# Designing a minibinder against an organic solvent tolerance-like domain

A phenylalanine on a strand near the end of the target chain is the landmark of this site, where aromatic and aliphatic side chains lie close to an arginine and several lysines. The target is an organic solvent tolerance-like N-terminal domain-containing protein from an unclassified Sulfurovum, possibly just one domain of it.

Target sequence: MRYFTIILLLFTPILYGAKVEITSDKFYADDNSSQIFFVDNVKVTKEQDILFCDLLIVYFNDDQETKKYDASGNVRFEIFRQGSHYKGSAKSVEYIVQLTQYTFKGDAIIHDLTTKRDLFGEVIVLNSTTGKASVKSSLERPSKFIFEMEN

Starting binder, a minibinder of 93 residues: MSKEELKELVRKAFSELLEFLGLDPDDFNMDIDVDEEDGEFEIELSVSHDGSEPIEFRVTVELNEDGTVTFELPPKDGDDDDEIEFYVPRVSQ

This is the structural model for those sequences.
């Protein structure tokens, strides 16, 4: 049925509001903190985008809307955006929904497999709403960017 | 590699990084200083955005045998909390 929905959404702006699907071995909710924990073999999908990790914490605001995703433990991801195919890894990845901000922490690696560009850093922050981006190096491992020379 | 060729490679490398991060290289001013000491090149990149205070950092760049370029941004001296932040002010109505 998802292929049916996706095909129909090509004619509507609802396509940009596609649902996030989360699977894991275990999950539980903490009513006091408005959080849901997904534990072990976590898989997060949204359209073609996919992320794997050991632990995912989903934070909700008072209106029961998703506020933030916090993924940790062997995080690996694959994202298709604007004609590019990205793959990467980190010790943790945070996504703040209201800010459209990703934070990749801990030996963060982002590969653009389409343009053959690679970024390595201790912390990588991307925020498309504000146009803010940052890269933090560690003393043991400087930030590194690899790209192909023209021609 | 000459100093001028090295400056052009650094300019290209930083421009490629900015594009990768979703930023427009044309919004930034770059000043690249290359000094030679003891047979090594030392490269300092100074970057500013529309009259902001320049940020300066030492970089290395290497043209690899497979035709790729490696561009390294070391941490700021003596501070593990340093991050290199690239910020473009929001331009709206």
């Amino acid at each position: 049925m998802r292929y049916f929905t996706i095909i129909l959404l090509l004619f509507t702006p609802i396509l940009y509001g596609a649902k996030v699907e989360i699977t894991s071995d275990k999950f539980y909710a903490d009513d006091n903190s408005s959080q849901i924990f997904f534990v072990d073999n976590v898989k997060v999908t949204k359209e073609q985008d996919i992320l794997f990790c050991d632990l995912l914490i989903v934070y909700f605001n008072d209106d029961q809307e998703t506020k933030k995703y916090d993924a940790s433990g062997n995080v690996r991801f694959e994202i298709f955006r604007q004609g590019s195919h990205y793959k990467g890894s980190a010790k943790s990845v945070e996504y703040i929904v209201q800010l459209t901000q990703y934070t990749f922490k801990g030996d963060a690696i982002i590969h653009d497999l389409t343009t053959k560009r690679d970024l390595f850093g201790e912390v990588i922050v991307l925020n498309s709403t504000t146009g803010k981006a940052s890269v933090k190096s560690s003393l043991e491992r400087p930030s590194k960017f690899i790209f192909e020379m023209e021609n | 590699m000459s100093k001028e060729e090295l400056k052009e490679l650094v300019r290209k490398a930083f421009s490629e990084l900015l594009e990768f991060l979703g930023l427009d290289p044309d919004d930034f001013n770059m000043d690249i200083d290359v000094d030679e000491e003891d047979g090594e090149f030392e490269i300092e990149l100074s970057v500013s955005h529309d009259g902001s205070e320049p940020i300066e950092f030492r970089v290395t760049v290497e043209l690899n045998e497979d035709g790729t370029v490696t561009f390294e941004l070391p941490p700021k001296d003596g501070d593990d909390d340093d991050e290199i932040e690239f910020y473009v002010p929001r331009v709206s109505q």

All structures and binding outcomes described here were computed by a predictive model, not measured.

In the starting design, the binder's fourth strand formed backbone hydrogen bonds along the target strand bearing Phe145, while its fifth strand paired with target Ala133 and Val135. Its first helix lay across target Arg117, Phe145 and Phe147.

## Trial 1: Val88 to Asn

Changing binder Val88 to Asn improved predicted binding. In the loop after the fifth strand, valine had only grazed target Thr130 and Gly131. Asparagine settled against Gly131 and formed a backbone hydrogen bond with it. Binder Val91 also reached target Thr130, although binder Asp81 lost its salt bridge to target Lys136.

Asparagine tolerates backbone angles that valine resists, which may have let the pairing extend. This variant became the best design so far.

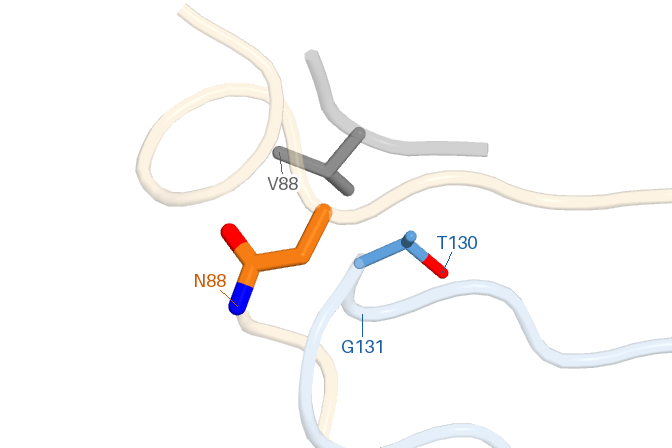
Binder Val88 to Asn beside target Thr130 and Gly131, with the old side chain gray, the new one orange and target residues blue. In every panel, a dashed line is a polar contact in that particular model; a bond that most other predictions lack is treated as absent in the text.

## Trial 2: Ile84 to Gln, Phe86 to Leu, Val91 to Asp

Binder Ile84 became Gln, Phe86 became Leu and Val91 became Asp, and predicted binding was greatly reduced. Ile84 and Phe86 had paired the fifth strand with target Val135 and Ala133, and Val91 had rested on Thr130. The variant could not be placed reliably. Losing hydrophobic bulk may have unsettled the strand, but no single change could be blamed. All were dropped.

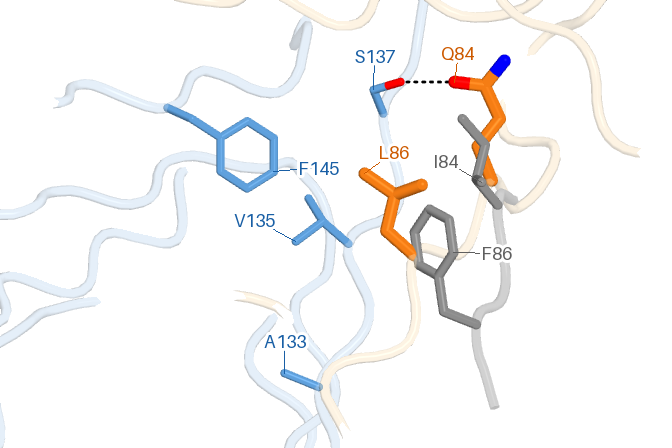
Binder Phe86 to Leu and Ile84 to Gln near target Ala133, Val135, Ser137 and Phe145.

## Trial 3: Phe20 to Met, Glu83 to Gln, Phe86 to Met

Replacing binder Phe20 and Phe86 with Met, and Glu83 with Gln, sharply reduced predicted binding and left the complex uncertain. From the helix, Phe20 had nestled among target Ile110, Asp112, Arg117, Leu119 and Phe145. On the fifth strand, Glu83 had hydrogen-bonded to target Ser134 and Phe86 to Ala133. Flexible methionines may be poor substitutes for flat rings here, though neither was tested alone. The set was discarded.

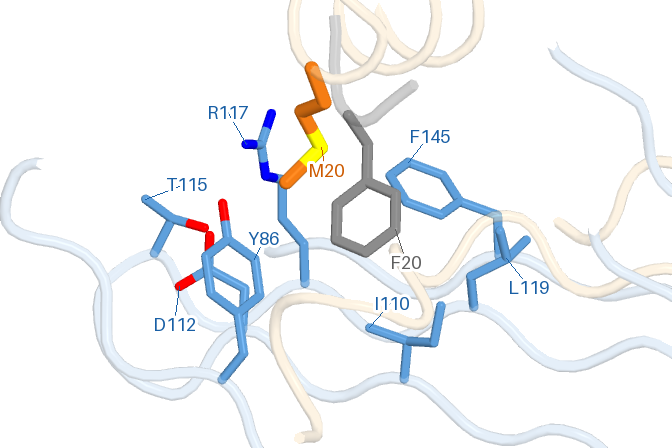
Binder Phe20 to Met, laid onto the earlier design's pose, among target Ile110, Asp112, Arg117, Leu119 and Phe145.

## Trial 4: Glu16 to Gly

With binder Glu16 changed to Gly, predicted binding was essentially unchanged. This helix glutamate had formed a salt bridge with target Arg117 and leaned on Phe145 and Phe147, whereas glycine hardly reached Arg117 or Phe145. A new salt bridge between binder Lys12 and target Glu150 may have compensated, or the original bridge may have contributed little. Glu16 was retained.

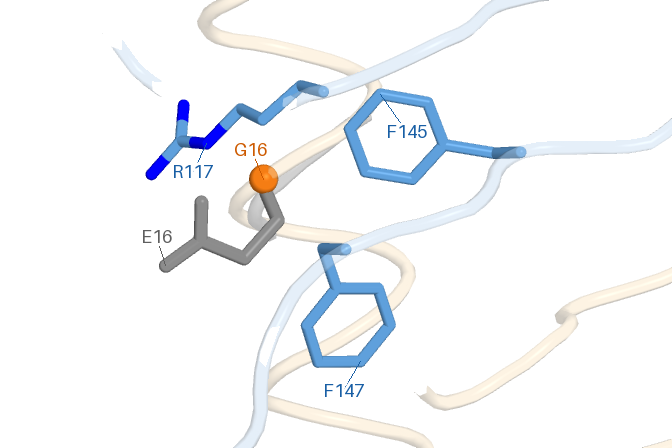
Binder Glu16 to Gly near target Arg117, Phe145 and Phe147.

## Trial 5: Leu9 to Thr, Leu17 to Arg, Glu72 to Asp

Binder Leu9 to Thr, Leu17 to Arg and Glu72 to Asp together greatly reduced predicted binding, yielding no dependable complex. The helix leucines had touched target Met149 and Phe145 respectively, and Glu72 had lain against Lys144 from the fourth strand. Burying arginine's charge beside Phe145 was a plausible cost, but was not isolated. None of the changes was kept.

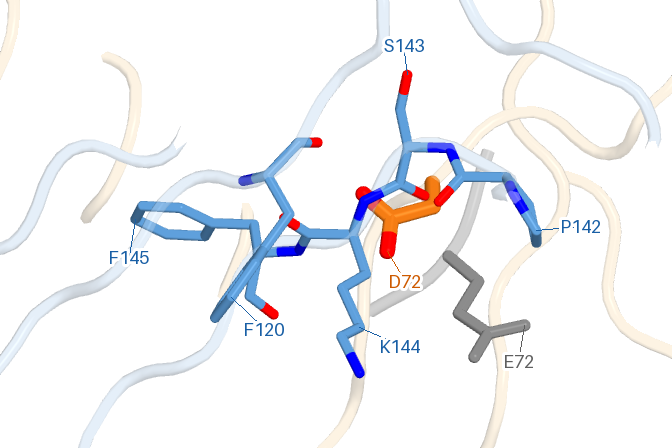
Binder Glu72 to Asp, laid onto the earlier design's pose, near target Pro142, Ser143, Lys144 and Phe145.

## Trial 6: Leu9 to Lys, Glu16 to Gln, Glu85 to Gly

Changing binder Leu9 to Lys, Glu16 to Gln and Glu85 to Gly reduced predicted binding steeply, and the binder's position became uncertain. Leu9 had touched target Met149, while Glu16 and Glu85 had formed salt bridges with Arg117 and Lys132. Since position 16 had tolerated glycine, the likelier causes were a charge replacing the helix leucine or a flexible glycine within the fifth strand. The variant was set aside.

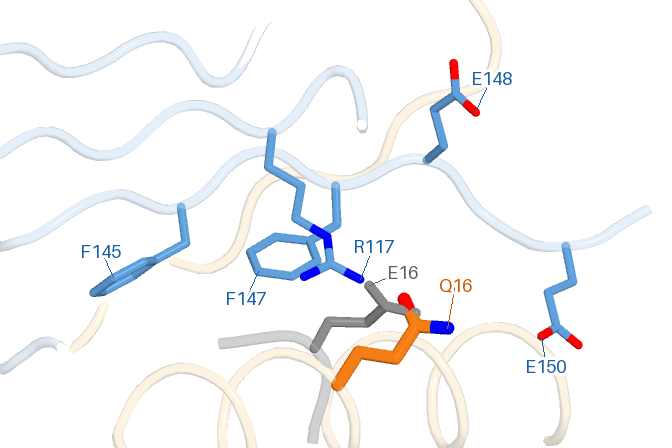
Binder Glu16 to Gln near target Arg117, Phe145, Phe147 and Glu150.

## Trial 7: Leu73 to Gln, Pro75 to Tyr, Glu83 to Arg

When binder Leu73 became Gln, Pro75 became Tyr and Glu83 became Arg, predicted binding was severely reduced. Leu73 had tied the fourth strand's backbone to target Ser137 and Ser143, loop residue Pro75 had fitted against Ser137, Ser138 and Leu139, and Glu83 had adjoined Lys136. No trustworthy arrangement emerged. A looser loop or repulsion between arginine and Lys136 could have contributed. The changes were rejected.

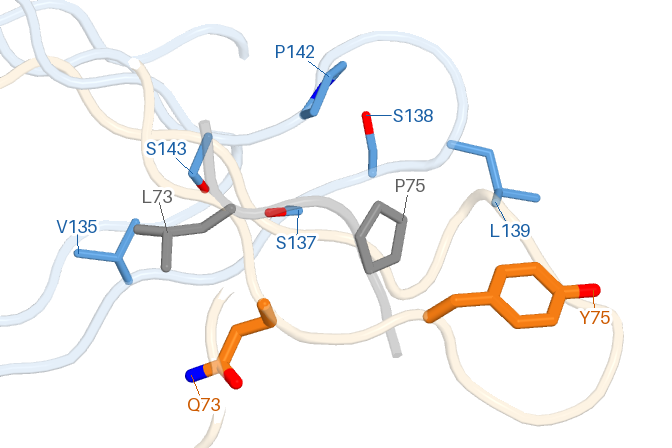
Binder Leu73 to Gln and Pro75 to Tyr, laid onto the earlier design's pose, near target Ser137, Ser138, Leu139 and Ser143.

## Trial 8: Glu85 to Asp

Shortening binder Glu85 to Asp greatly reduced predicted binding. Glutamate had lain along target Lys132 and Ser134, forming a salt bridge with the lysine. Aspartate kept the charge but only skimmed Lys132, Ala133 and Ser134. It also suits strands poorly, so it may have weakened both side-chain contact and strand geometry. Glu85 stayed.

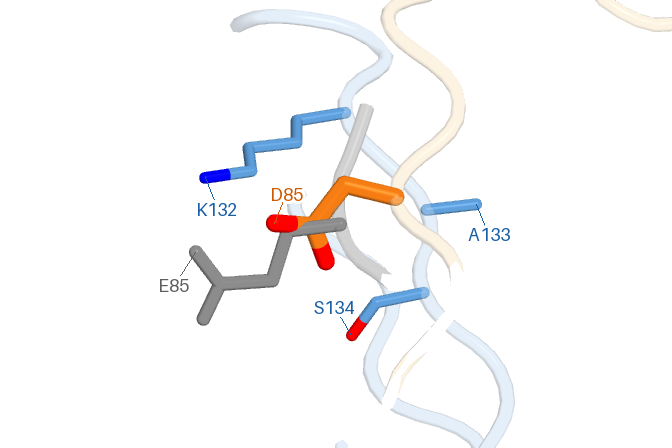
Binder Glu85 to Asp opposite target Lys132, Ala133 and Ser134.

## Trial 9: Glu85 to Gln

Binder Glu85 to Gln left predicted binding about level. Glutamine still met target Ser134 but gave up the salt bridge to Lys132. Elsewhere, binder Asp80 gained a hydrogen bond to target Lys136, while binder Thr68 and Pro75 slipped off target Phe147 and Ser138. Compared with aspartate, this suggested that shape and strand preference mattered more than charge. The change was not adopted.

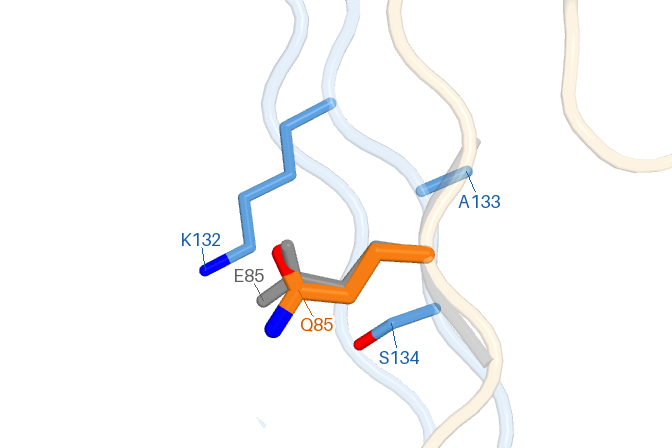
Binder Glu85 to Gln opposite target Lys132, Ala133 and Ser134.

## Trial 10: Glu83 to Tyr

Substituting Tyr for binder Glu83 made no appreciable difference to predicted binding. The hydrogen bond to target Ser134 disappeared, and the ring lay against Val123 and Lys136. Binder Asp80 and Asp81 gained polar contacts with target Lys136, while binder Phe71 lost side-chain contact with target Phe145. Gains and losses apparently balanced, and Glu83 remained.

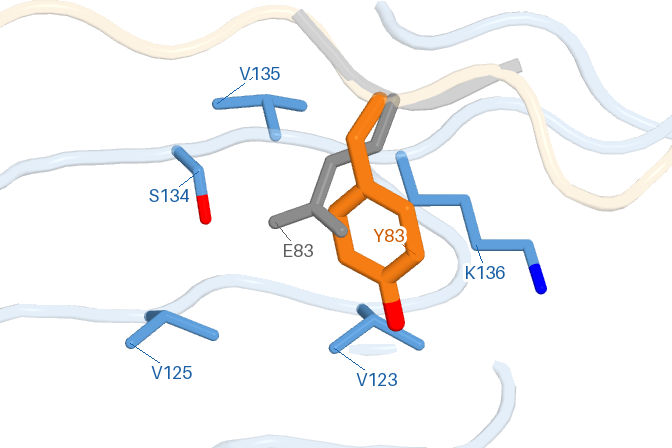
Binder Glu83 to Tyr near target Val123, Ser134 and Lys136.

## Trial 11: Thr68 to Ile, Phe71 to Leu, Asp82 to Glu

Binder Thr68 to Ile, Phe71 to Leu and Asp82 to Glu jointly improved predicted binding. On the fourth strand, Ile68 kept contact with target Glu148 but not Phe147, and Leu71 kept the backbone bond to Phe145 while losing contact with its ring. On the fifth strand, Asp82 had merely brushed target Lys136 and Ser137, whereas Glu82 formed a backbone hydrogen bond with Ser137.

Binder Glu72 also reached target Pro142, while binder Leu9, Thr70 and Pro75 lost contact with target Met149, Lys144 and Ser137 respectively. Glutamate suits strands better than aspartate and may have extended the pairing, though the credit could not be divided. All three changes entered the best design so far.

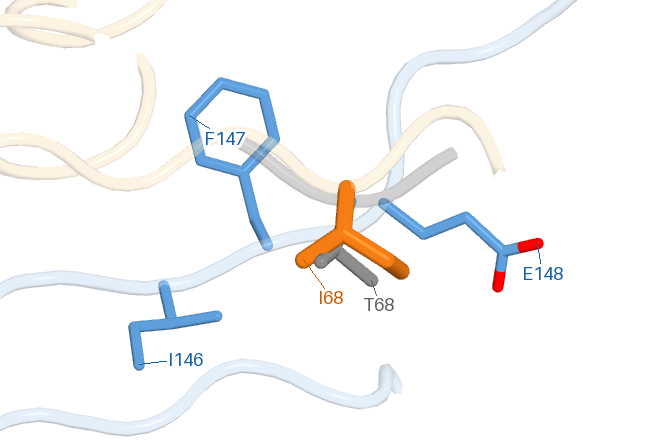
Binder Thr68 to Ile beside target Ile146, Phe147 and Glu148.

## Trial 12: Ala13 to Arg, Leu21 to Met, Asp81 to Ser

After binder Ala13 became Arg, Leu21 became Met and Asp81 became Ser, predicted binding was greatly reduced, with no credible placement. In the helix, Ala13 had sat against target Phe147 and Leu21 against Ala133. Asp81, on the fifth strand, had hydrogen-bonded to the backbone of target Leu139. Arginine may have been too bulky for alanine's space, although the other changes could also have mattered. None was carried forward.

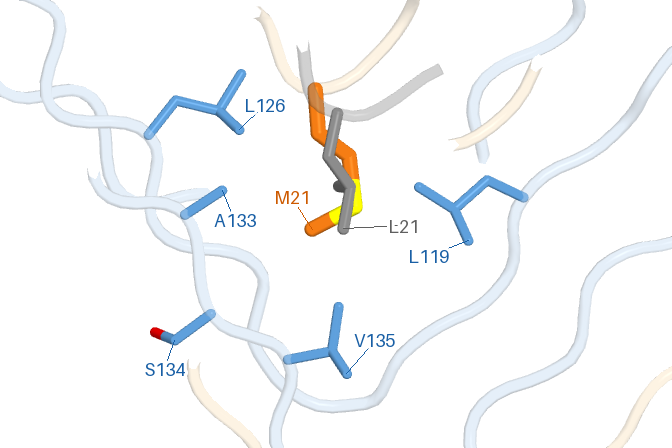
Binder Leu21 to Met near target Leu119, Leu126, Ala133 and Val135.

## Trial 13: Phe14 to Met, Ile84 to Phe, Glu85 to Ile

Changing binder Phe14 to Met, Ile84 to Phe and Glu85 to Ile improved predicted binding. Helix position 14 had no lasting target contact before or after. Phe84 preserved the backbone bond to target Val135, and Ile85 lay against Lys132 and Ser134 without the salt bridge. Nearby, binder Asp80 formed a backbone bond with target Leu139, and binder Pro74 and Pro75 met target Pro142 and Ser137.

Isoleucine favors strands and can rest on lysine's hydrocarbon stem, consistent with the earlier results at position 85. Still, the gain belonged to the set, which gave the new best design so far.

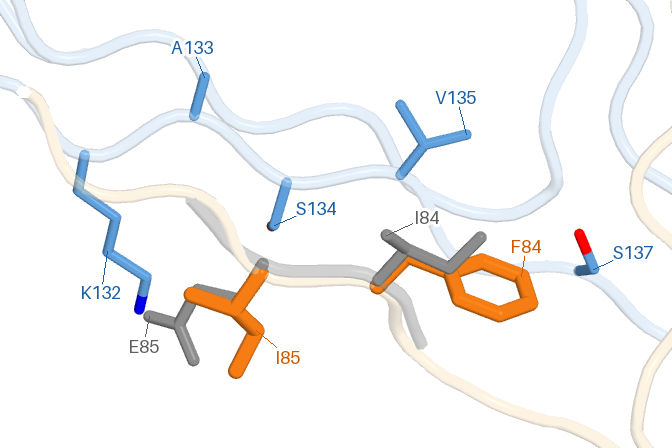
Binder Glu85 to Ile and Ile84 to Phe opposite target Lys132, Ala133, Ser134 and Val135.

## Trial 14: Leu17 to Ile

Exchanging binder Leu17 for Ile reduced predicted binding. Both side chains touched target Phe145, and binder Thr70 even regained target Lys144, so the contacts did not explain the loss. Isoleucine branches close to the backbone and may have fitted the helix less well. Leu17 was kept.

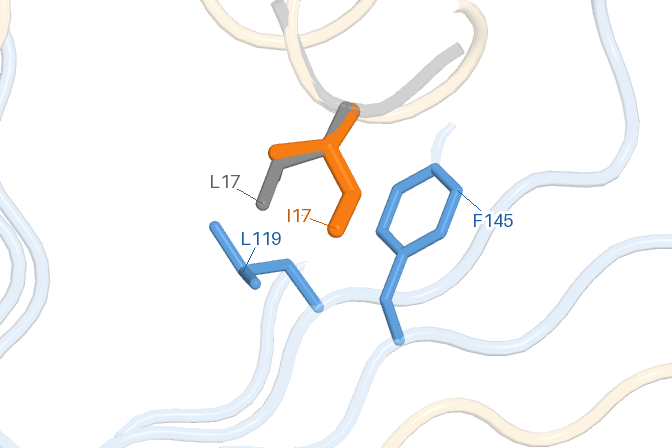
Binder Leu17 to Ile near target Leu119 and Phe145.

## Trial 15: Leu21 to Tyr, Pro75 to Lys, Phe84 to Leu

With binder Leu21 changed to Tyr, Pro75 to Lys and Phe84 to Leu, predicted binding was reduced. Tyr21 added target Leu126 to its Ala133 contact, and Leu84 still paired with Val135. Lys75 abandoned target Ser137, Ser138 and Leu139 for Arg141 and Pro142. Binder Leu73 gained contact with target Ser143, but binder Pro74 left target Pro142, and binder Asp80 lost its backbone bond to target Leu139. Removing proline may have loosened the loop, though this was not tested alone. The changes were not retained.

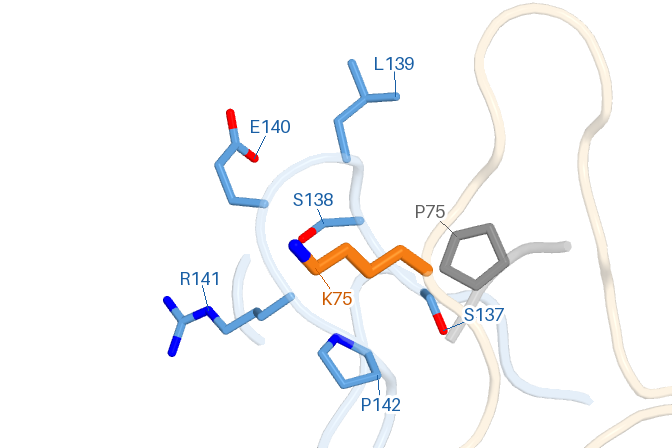
Binder Pro75 to Lys near target Ser137, Ser138, Leu139, Arg141 and Pro142.

## What this target wants from a binder

The best design overall came from trial 13 and included the changes from trials 1 and 11. Its predicted binding was greatly improved over the start, with a confidently modelled interface.

Final sequence: MSKEELKELVRKAMSELLEFLGLDPDDFNMDIDVDEEDGEFEIELSVSHDGSEPIEFRVTVELNEDGIVTLELPPKDGDDDEEFIFYNPRVSQ

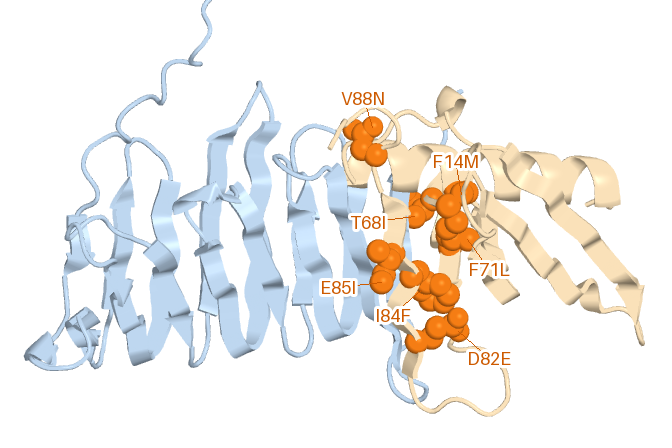
The final complex, with the target pale blue, the binder pale orange and side chains that differ from the start as orange spheres.

The predictions favored extensive backbone pairing along both target strands. Binder Gly67, Val69, Leu71 and Leu73 bonded to target Met149, Phe147, Phe145 and Ser143. Binder Asp80, Glu82, Phe84, Phe86 and Asn88 bonded to target Leu139, Ser137, Val135, Ala133 and Gly131. Asn88 was the only change shown to help on its own. Position 85 appeared to need a residue comfortable in a strand, with negative charge optional.

On the helix, the favored design placed small Ala13 against target Phe147, Leu17 against Phe145, and aromatic Phe20 among Ile110, Arg117, Leu119 and Phe145. The salt bridge from binder Glu16 was dispensable, and position 83 accepted either glutamate or tyrosine.

The predictions argued most directly against Asp at binder position 85 and Ile at position 17. More tentatively, because these changes came in groups, they disfavored polar or charged replacements for the interface leucines and for alanine 13, and the loss of Phe20, Pro75 or Phe86.